Designing a minibinder against arsenate reductase ArsC

A phenylalanine, the first of a pair set between two prolines, sits in a loop of our target, the arsenate reductase ArsC from Verrucomicrobiaceae. A minibinder of 82 residues lays two helices across this loop and its surroundings. All structures and outcomes here come from computational predictions of the complex, not from measurements.

The target sequence: MEARTLKVLFVCVRNAARSQMAEAWLNHLQPDLAQAKSAGFEPGILDPNTVQVMKEVGIDISNSPTKGVLDLFSRGERFDRVIGVSDQSADERCPFFPGLTERLFWSFPNPAHFEGTEEEKLDQTRALRDDIKAHIEKWAAEEKKRQAAVATHAQTQAQAEAKTQEAEAKA

The starting binder: SKKEKIKKILKKQYKAAFKKAYESDKKSYKAQQKYFKDKANEGVSEEKVAKDKKEAEKKDKEETKLVKKMYKIYKKMRKVDQ

In silico complex, binder last:
């Protein structure tokens, strides 16, 4: 297994908030581990509160397009990981992307359903931003462990095979 | 209007195609999860992993056909909106 940057797709329905945050966080926090894109089945309008709260942490997504899952699929794009970020408890359909890939599903609330004053909605959006960040950091740590374990196993196998071949040649 | 009637028909067709693709995706997901779980487990034989992979590929192929059909409807919807 060669050490290379993973291609990751974050998917929600509209690609307006949650998947945009996830894409931005992964690309910002772990550019050597992964390159992320995001998309939706019904691409919508980028959520202004999402743009604002990401800017607060130094990440400008104001010009990020919302993208269609079907458009990415039609172009033949492939991903190593596909991560759904819909709210499973709100009966949102879990978006999907065809292909033999490893899939994960992370349940996050939909910011379109946040209630309260404008400032209270922003606070809920900040909490969402930070929760997504924490999931990204946890996933990246697990993925790095996984890649290190695969590399160690491959080295041990190569050493065992070299010893076997050496023994056979001497016999 | 005629344009609005066409949009309504295409939207209904898209919803039906989406439902079929989503149901197929659930089957593909289960088969893929089994394949990846067994692949990571050294206690599972190579033959079992190969069988799991074939089943996952079969389900993925079925899903892909439905998603391609859904994409054709999606393209028609985009043209009508222009």
């Amino acid at each position: 297994m060669e050490a290379r940057t993973l291609k990751v797709l974050f998917v929600c329905v509209r690609n307006a908030a949650r998947s945009q945050m996830a894409e931005a966080w992964l690309n910002h926090l772990q550019p050597d581990l992964a390159q992320a894109k995001s998309a939706g089945f019904e691409p919508g309008i980028l959520d202004p509160n999402t743009v604002q709260v990401m800017k607060e942490v130094g990440i400008d997504i104001s010009n990020s397009p919302t993208k269609g899952v079907l458009d990415l699929f039609s172009r033949g794009e492939r991903f190593d990981r596909v991560i759904g970020v819909s709210d499973q408890s709100a009966d949102e359909r879990c978006p999907f992307f065809p292909g033999l890939t490893e899939r994960l599903f992370w349940s996050f609330p939909n910011p379109a359903h946040f209630e309260g004053t404008e400032e209270e909605k922003l606070d809920q959006t900040r909490a969402l931003r930070d929760d997504i960040k924490a999931h990204i950091e946890k996933w990246a740590a697990e993925e790095k462990k996984r890649q290190a374990a695969v590399a160690t196993h491959a080295q041990t196998q190569a050493q065992a095979e070299a010893k076997t071949q050496e023994a056979e040649a001497k016999a | 209007s005629k344009k609005e009637k066409i949009k309504k028909i295409l939207k209904k067709q898209y919803k039906a195609a989406f439902k079929k693709a989503y149901e197929s995706d659930k089957k593909s997901y289960k088969a893929q999860q089994k394949y990846f779980k067994d692949k990571a487990n050294e206690g599972v034989s190579e033959e079992k992993v190969a069988k799991d992979k074939k089943e996952a590929e079969k389900k993925d192929k079925e899903e892909t056909k439905l998603v391609k059909k859904m994409y054709k409807i999606y393209k028609k919807m985009r043209k009508v909106d222009q």

Each step makes replacements in the binder, starting from the best design so far and comparing against it.

Q: What do V67F and K72N do to the starting design?

A: They are expected to help, and both are kept. Binder Val67 touches target Phe73 and Pro98, while the larger Phe67 also reaches Phe41, Leu70 and Pro95. Position 72 has no lasting contact either way, so better filling of this hydrophobic patch is the likely reason.

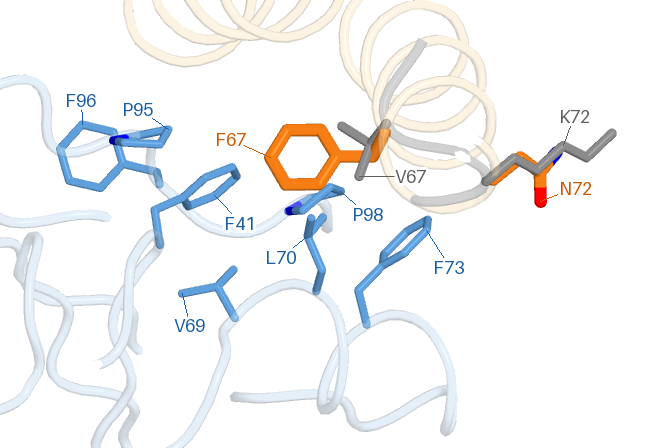
V67F and K72N, with old side chains in gray, new ones in orange and target residues, including Phe41, Leu70 and Phe73, in blue. Dashes in these pictures mark polar contacts in a single prediction; the text counts only contacts that most of the models share.

Q: How do F18L, K53F and F67H fare?

A: The variant is expected to be a weaker binder and is dropped. Binder His67 gains a hydrogen bond to the backbone of target Phe96 but loses Leu70. Binder Leu18 gives up target Arg93, and position 53 stays against target Leu100. Smaller side chains at 18 and 67 may cover the patch less well.

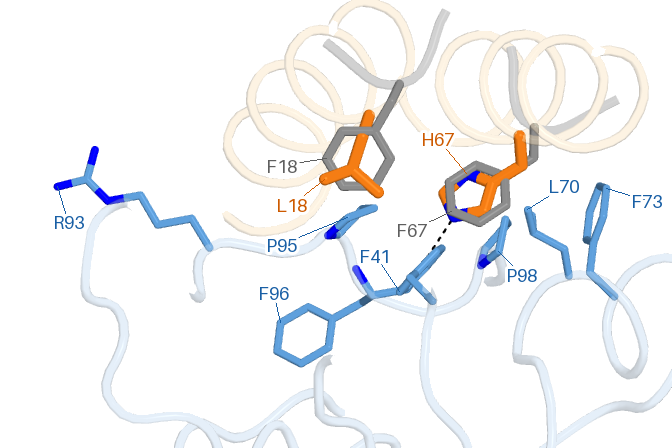
F67H and F18L among target Phe41, Leu70, Arg93 and Phe96.

Q: What about D60N with F67I?

A: These are expected to hurt greatly and are discarded. Binder Asn60 lacks the aspartate's hydrogen bond to the backbone of target Gly99. Binder Ile67 picks up target Phe96 but no longer reaches Phe41, Leu70 or Pro95. Either loss could be responsible.

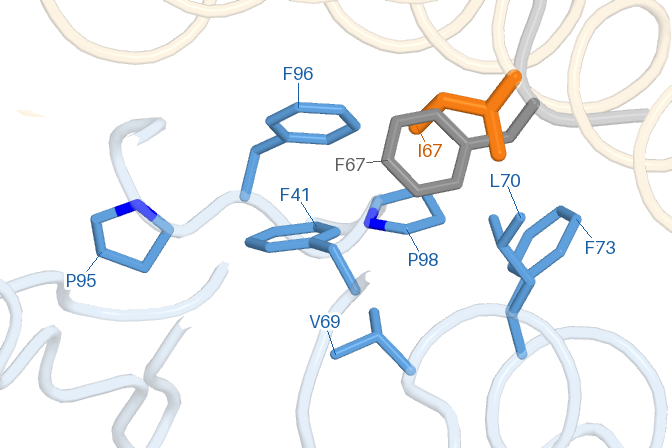
F67I beside target Phe41, Leu70, Phe73 and Pro98.

Q: What follows from G43K and Y74N?

A: Predicted binding is about the same, so neither is kept. Binder position 43, in a loop, has no stable contact before or after. Binder Asn74 keeps the tyrosine's contact with target Leu70 and loses Asp71, apparently at little cost.

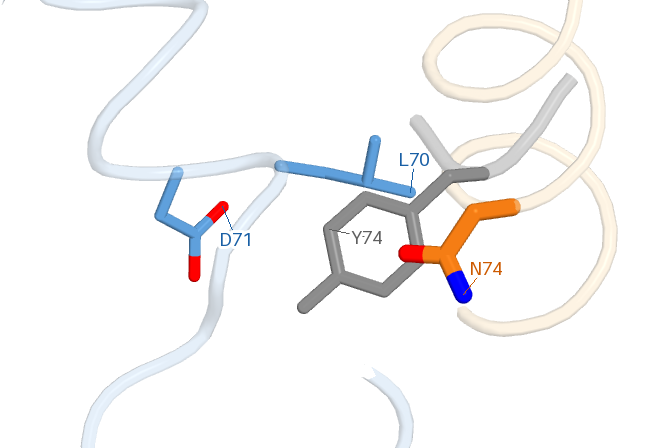
Y74N next to target Leu70 and Asp71.

Q: How does the design respond to D25V and Y29G?

A: It is expected to be a weaker binder, and the pair is set aside. Binder Val25 cannot form the aspartate's salt bridge to target Arg103 or its hydrogen bond to the Phe96 backbone. Binder Gly29 loses target Phe96 and only grazes Arg103. Leaving that arginine with fewer partners plausibly contributes.

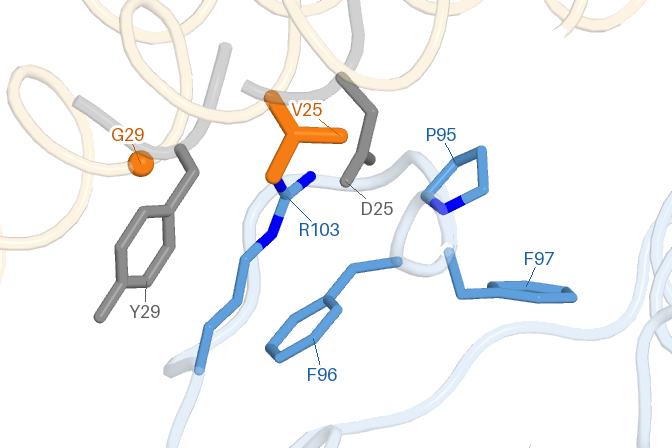
D25V and Y29G near target Phe96 and Arg103.

Q: What do D60S, E63Y and Y71F bring?

A: A much weaker binder is expected, so none is kept. Binder Ser60 loses the hydrogen bond to target Gly99. Binder Tyr63 trades the salt bridge to target Arg103 for contact with Pro95 and Phe96, including a backbone hydrogen bond. Position 71 keeps its neighbors, so suspicion falls on the removed carboxylates.

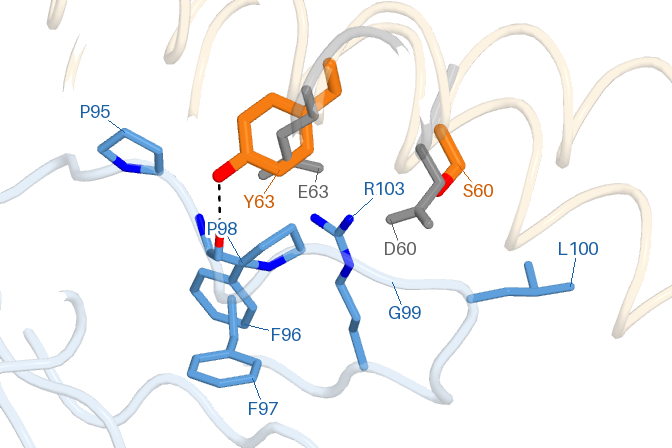
E63Y and D60S along target Phe96, Gly99 and Arg103.

Q: What happens with Y22E and T64R?

A: The result is expected to be a stronger binder and becomes the best design so far. Binder position 22 moves from target Arg93 to Phe96. Binder Arg64 keeps the threonine's contact with target Phe73 and reaches Pro98, hydrogen bonding to its backbone. The binder's Phe18 and Phe67 also gain target Phe96. Together these gains may outweigh some lost loop contacts and the new positive charge near target Arg78.

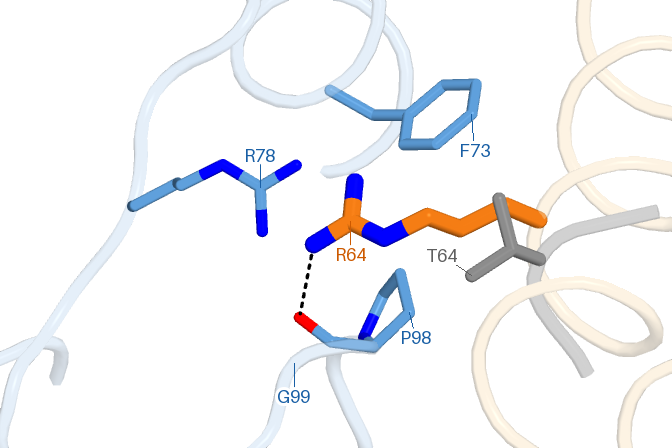
T64R with target Phe73, Arg78 and Pro98.

Q: Where do Y29E, Q32I and F36L lead?

A: They are expected to help, and all are carried forward. Binder Ile32 exchanges the glutamine's hydrogen bonds to target Gly99 and Arg103 for contact with Thr101, while staying on Leu100. Binder Leu36 shifts from target Leu100 and Thr101 to Glu102. Binder Glu29 loses target Phe105 but remains beside Arg103. Nonpolar packing at 32 or complementary charge at 29 could explain the gain, though neither is tested alone.

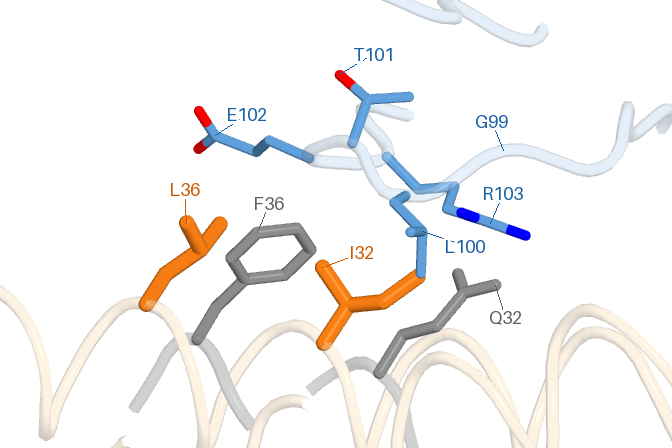
Q32I and F36L facing target Leu100, Thr101 and Glu102.

Q: What is the effect of D25N and K53L?

A: They are expected to hurt and are dropped. Binder Asn25 still lies against target Phe96, but the salt bridge to Arg103 gives way to a backbone hydrogen bond. Position 53 now has no lasting contact with either side chain, which points to the lost charge at 25.

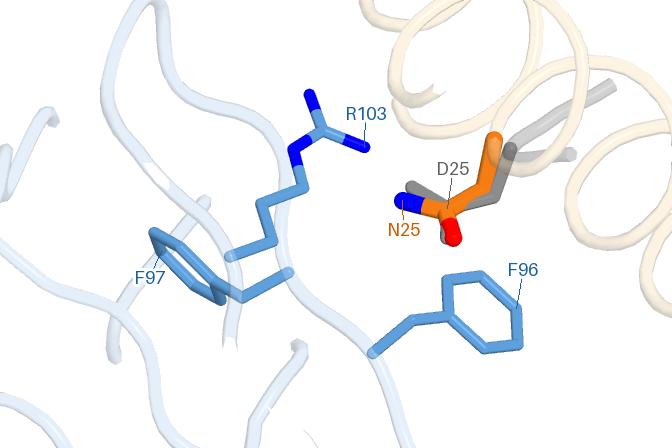
D25N beside target Phe96 and Arg103.

Q: What if K53L comes with E63L?

A: Little change in binding is expected, and neither is adopted. Binder Leu63 keeps target Pro98 but loses the salt bridge to Arg103, while binder Phe67 gains target Phe97. Since K53L appears in both this step and the previous one, the charge at 25 seems to matter more than that at 63.

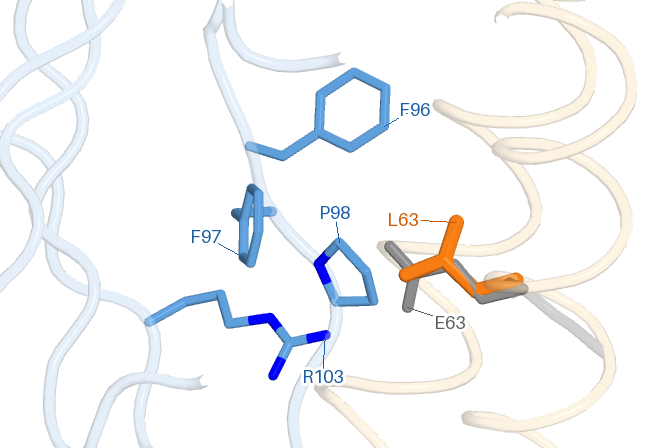
E63L near target Pro98 and Arg103.

Q: How do Y14V and K68W compare?

A: They are expected to leave binding about level and are not kept. Binder Val14 loses target Leu70, while Trp68 rests on target Phe73 and Ser74, where the lysine only brushed Phe73. The effects may cancel, or both may be small.

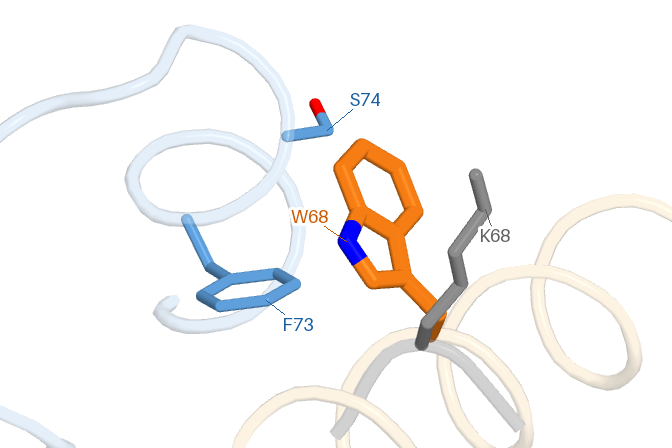
K68W against target Phe73 and Ser74.

Q: What comes of E22R and Q33A?

A: No clear difference is predicted, so the design stands. Binder Arg22 retains target Phe96 and adds a hydrogen bond to the Cys94 backbone. Binder Ala33 sheds only faint contacts with target Glu102 and Arg103. Position 22 appears to accept either charge.

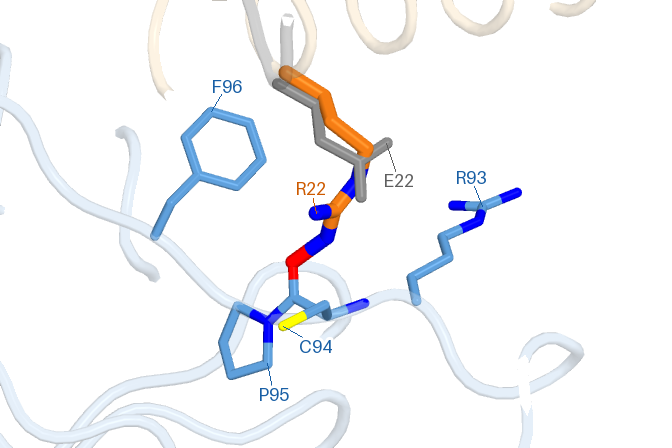
E22R beside target Cys94 and Phe96.

Q: What about E63L together with K68Q and M77Q?

A: Binding is expected to be similar, and none is retained. The binder's salt bridge from 63 to target Arg103 disappears again, binder Gln68 settles against target Phe73, and position 77 stays off the interface. This supports the idea that the bridge is dispensable.

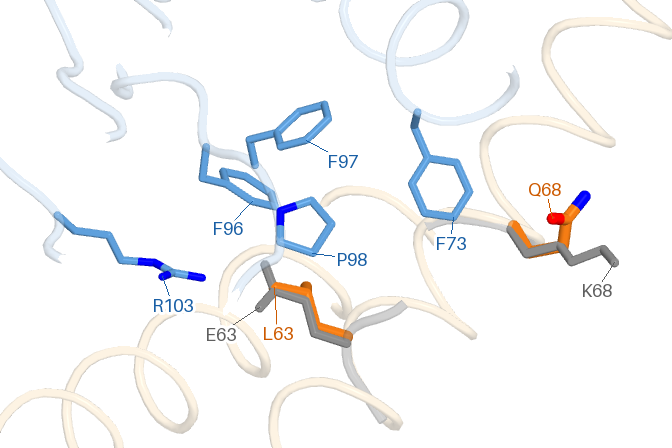
E63L and K68Q with target Phe73, Pro98 and Arg103.

Q: What do Y14H and A21V do?

A: They are expected to hurt badly and are discarded. Binder His14 only skims target Leu70, where the tyrosine rested, and binder Val21 touches target Phe96 as the alanine did. The contacts do not explain so large a drop, especially as the Y14V variant tolerates losing Leu70.

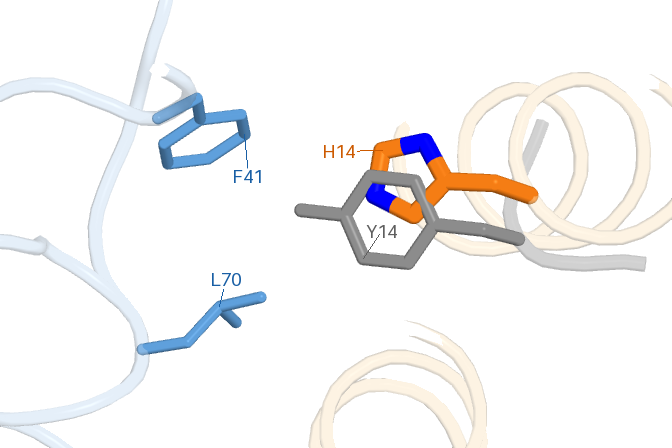
Y14H near target Phe41 and Leu70.

Q: How do Y14M and E22D turn out?

A: Predicted binding hardly moves, and the pair is left out. Binder Met14 also makes only slight contact with target Leu70, and binder Asp22 keeps target Phe96. The previous drop may therefore reflect valine at 21 or something particular to histidine.

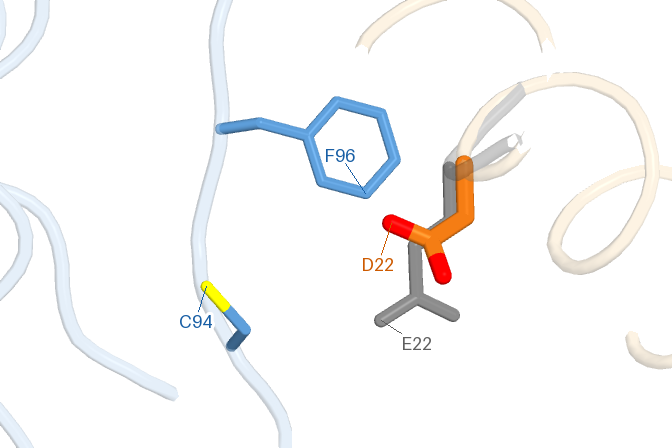
E22D next to target Cys94 and Phe96.

Q: What results from F18D and D60Q?

A: The variant is expected to be a far weaker binder and is rejected. It cannot be placed reliably on the target, so its contacts are unknown. Binder Phe18 had covered target Phe41, Arg93 and Phe96, and binder Asp60 had bonded to target Gly99. A carboxylate probably suits those aromatic rings poorly, but either replacement could contribute.

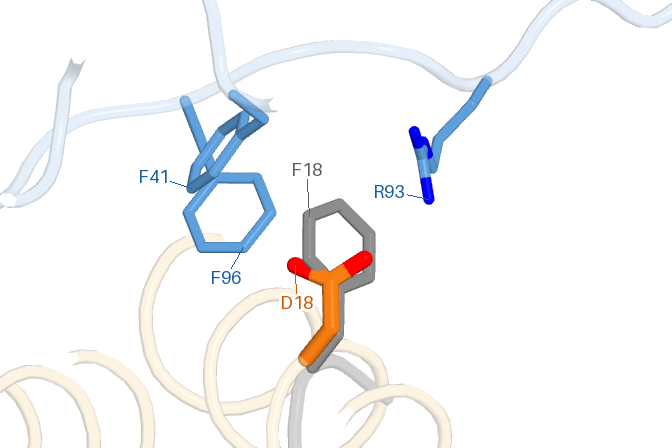
F18D laid onto the earlier design's pose, with target Phe41, Arg93 and Phe96.

Q: What happens with F67L and M70V?

A: They are expected to hurt greatly and are not kept. Both binder positions lose target Phe41 and Leu70, and the binder shifts. Its Tyr14 also leaves target Leu70, and its Arg78 loses a salt bridge to target Asp71. The smaller side chains seem unable to span the patch.

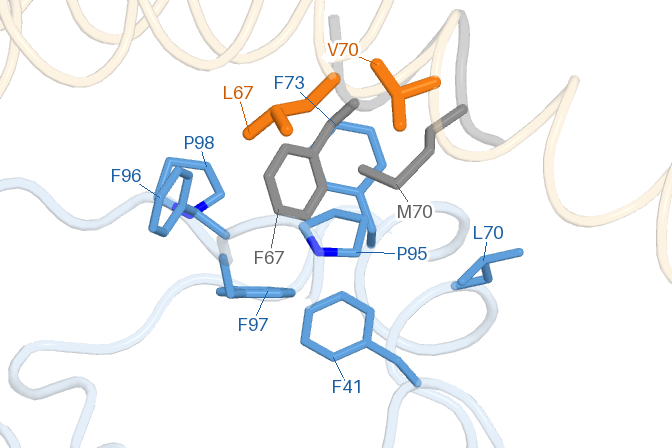
F67L and M70V among target Phe41, Leu70, Phe73 and Pro95.

The best design overall carries Y22E, Y29E, Q32I, F36L, T64R, V67F and K72N. It is expected to be a much stronger binder than the start, and its interface is predicted with confidence.

Its sequence: SKKEKIKKILKKQYKAAFKKAEESDKKSEKAIQKYLKDKANEGVSEEKVAKDKKEAEKKDKEERKLFKKMYNIYKKMRKVDQ

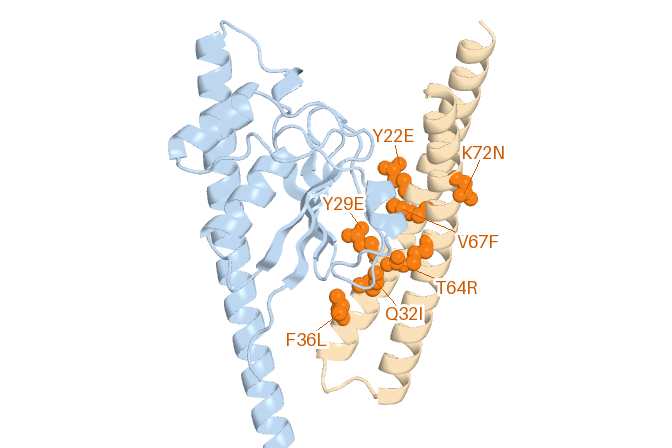
The final complex, with the target in pale blue, the binder in pale orange and side chains that differ from the start as orange spheres.

The predictions favor large hydrophobic side chains over target Phe41, Leu70, Phe73, Phe96 and Pro98, with binder Phe67 at the center, supported by Phe18 and Met70. Beside them, they favor binder Asp25 paired with target Arg103, and binder Asp60 bonded to the backbone of target Gly99. The binder's Arg64 and Glu22 are favored as a pair, and its Glu29, Ile32 and Leu36 as a group along target residues 100 to 103. Binder positions 22, 63, 68 and 74 appear to allow some variety.

Because replacements always come together, these preferences are inferences. Within that limit, the predictions argue against shrinking binder positions 18, 67 or 70, removing the carboxylate at 25 or 60, or combining histidine at 14 with valine at 21.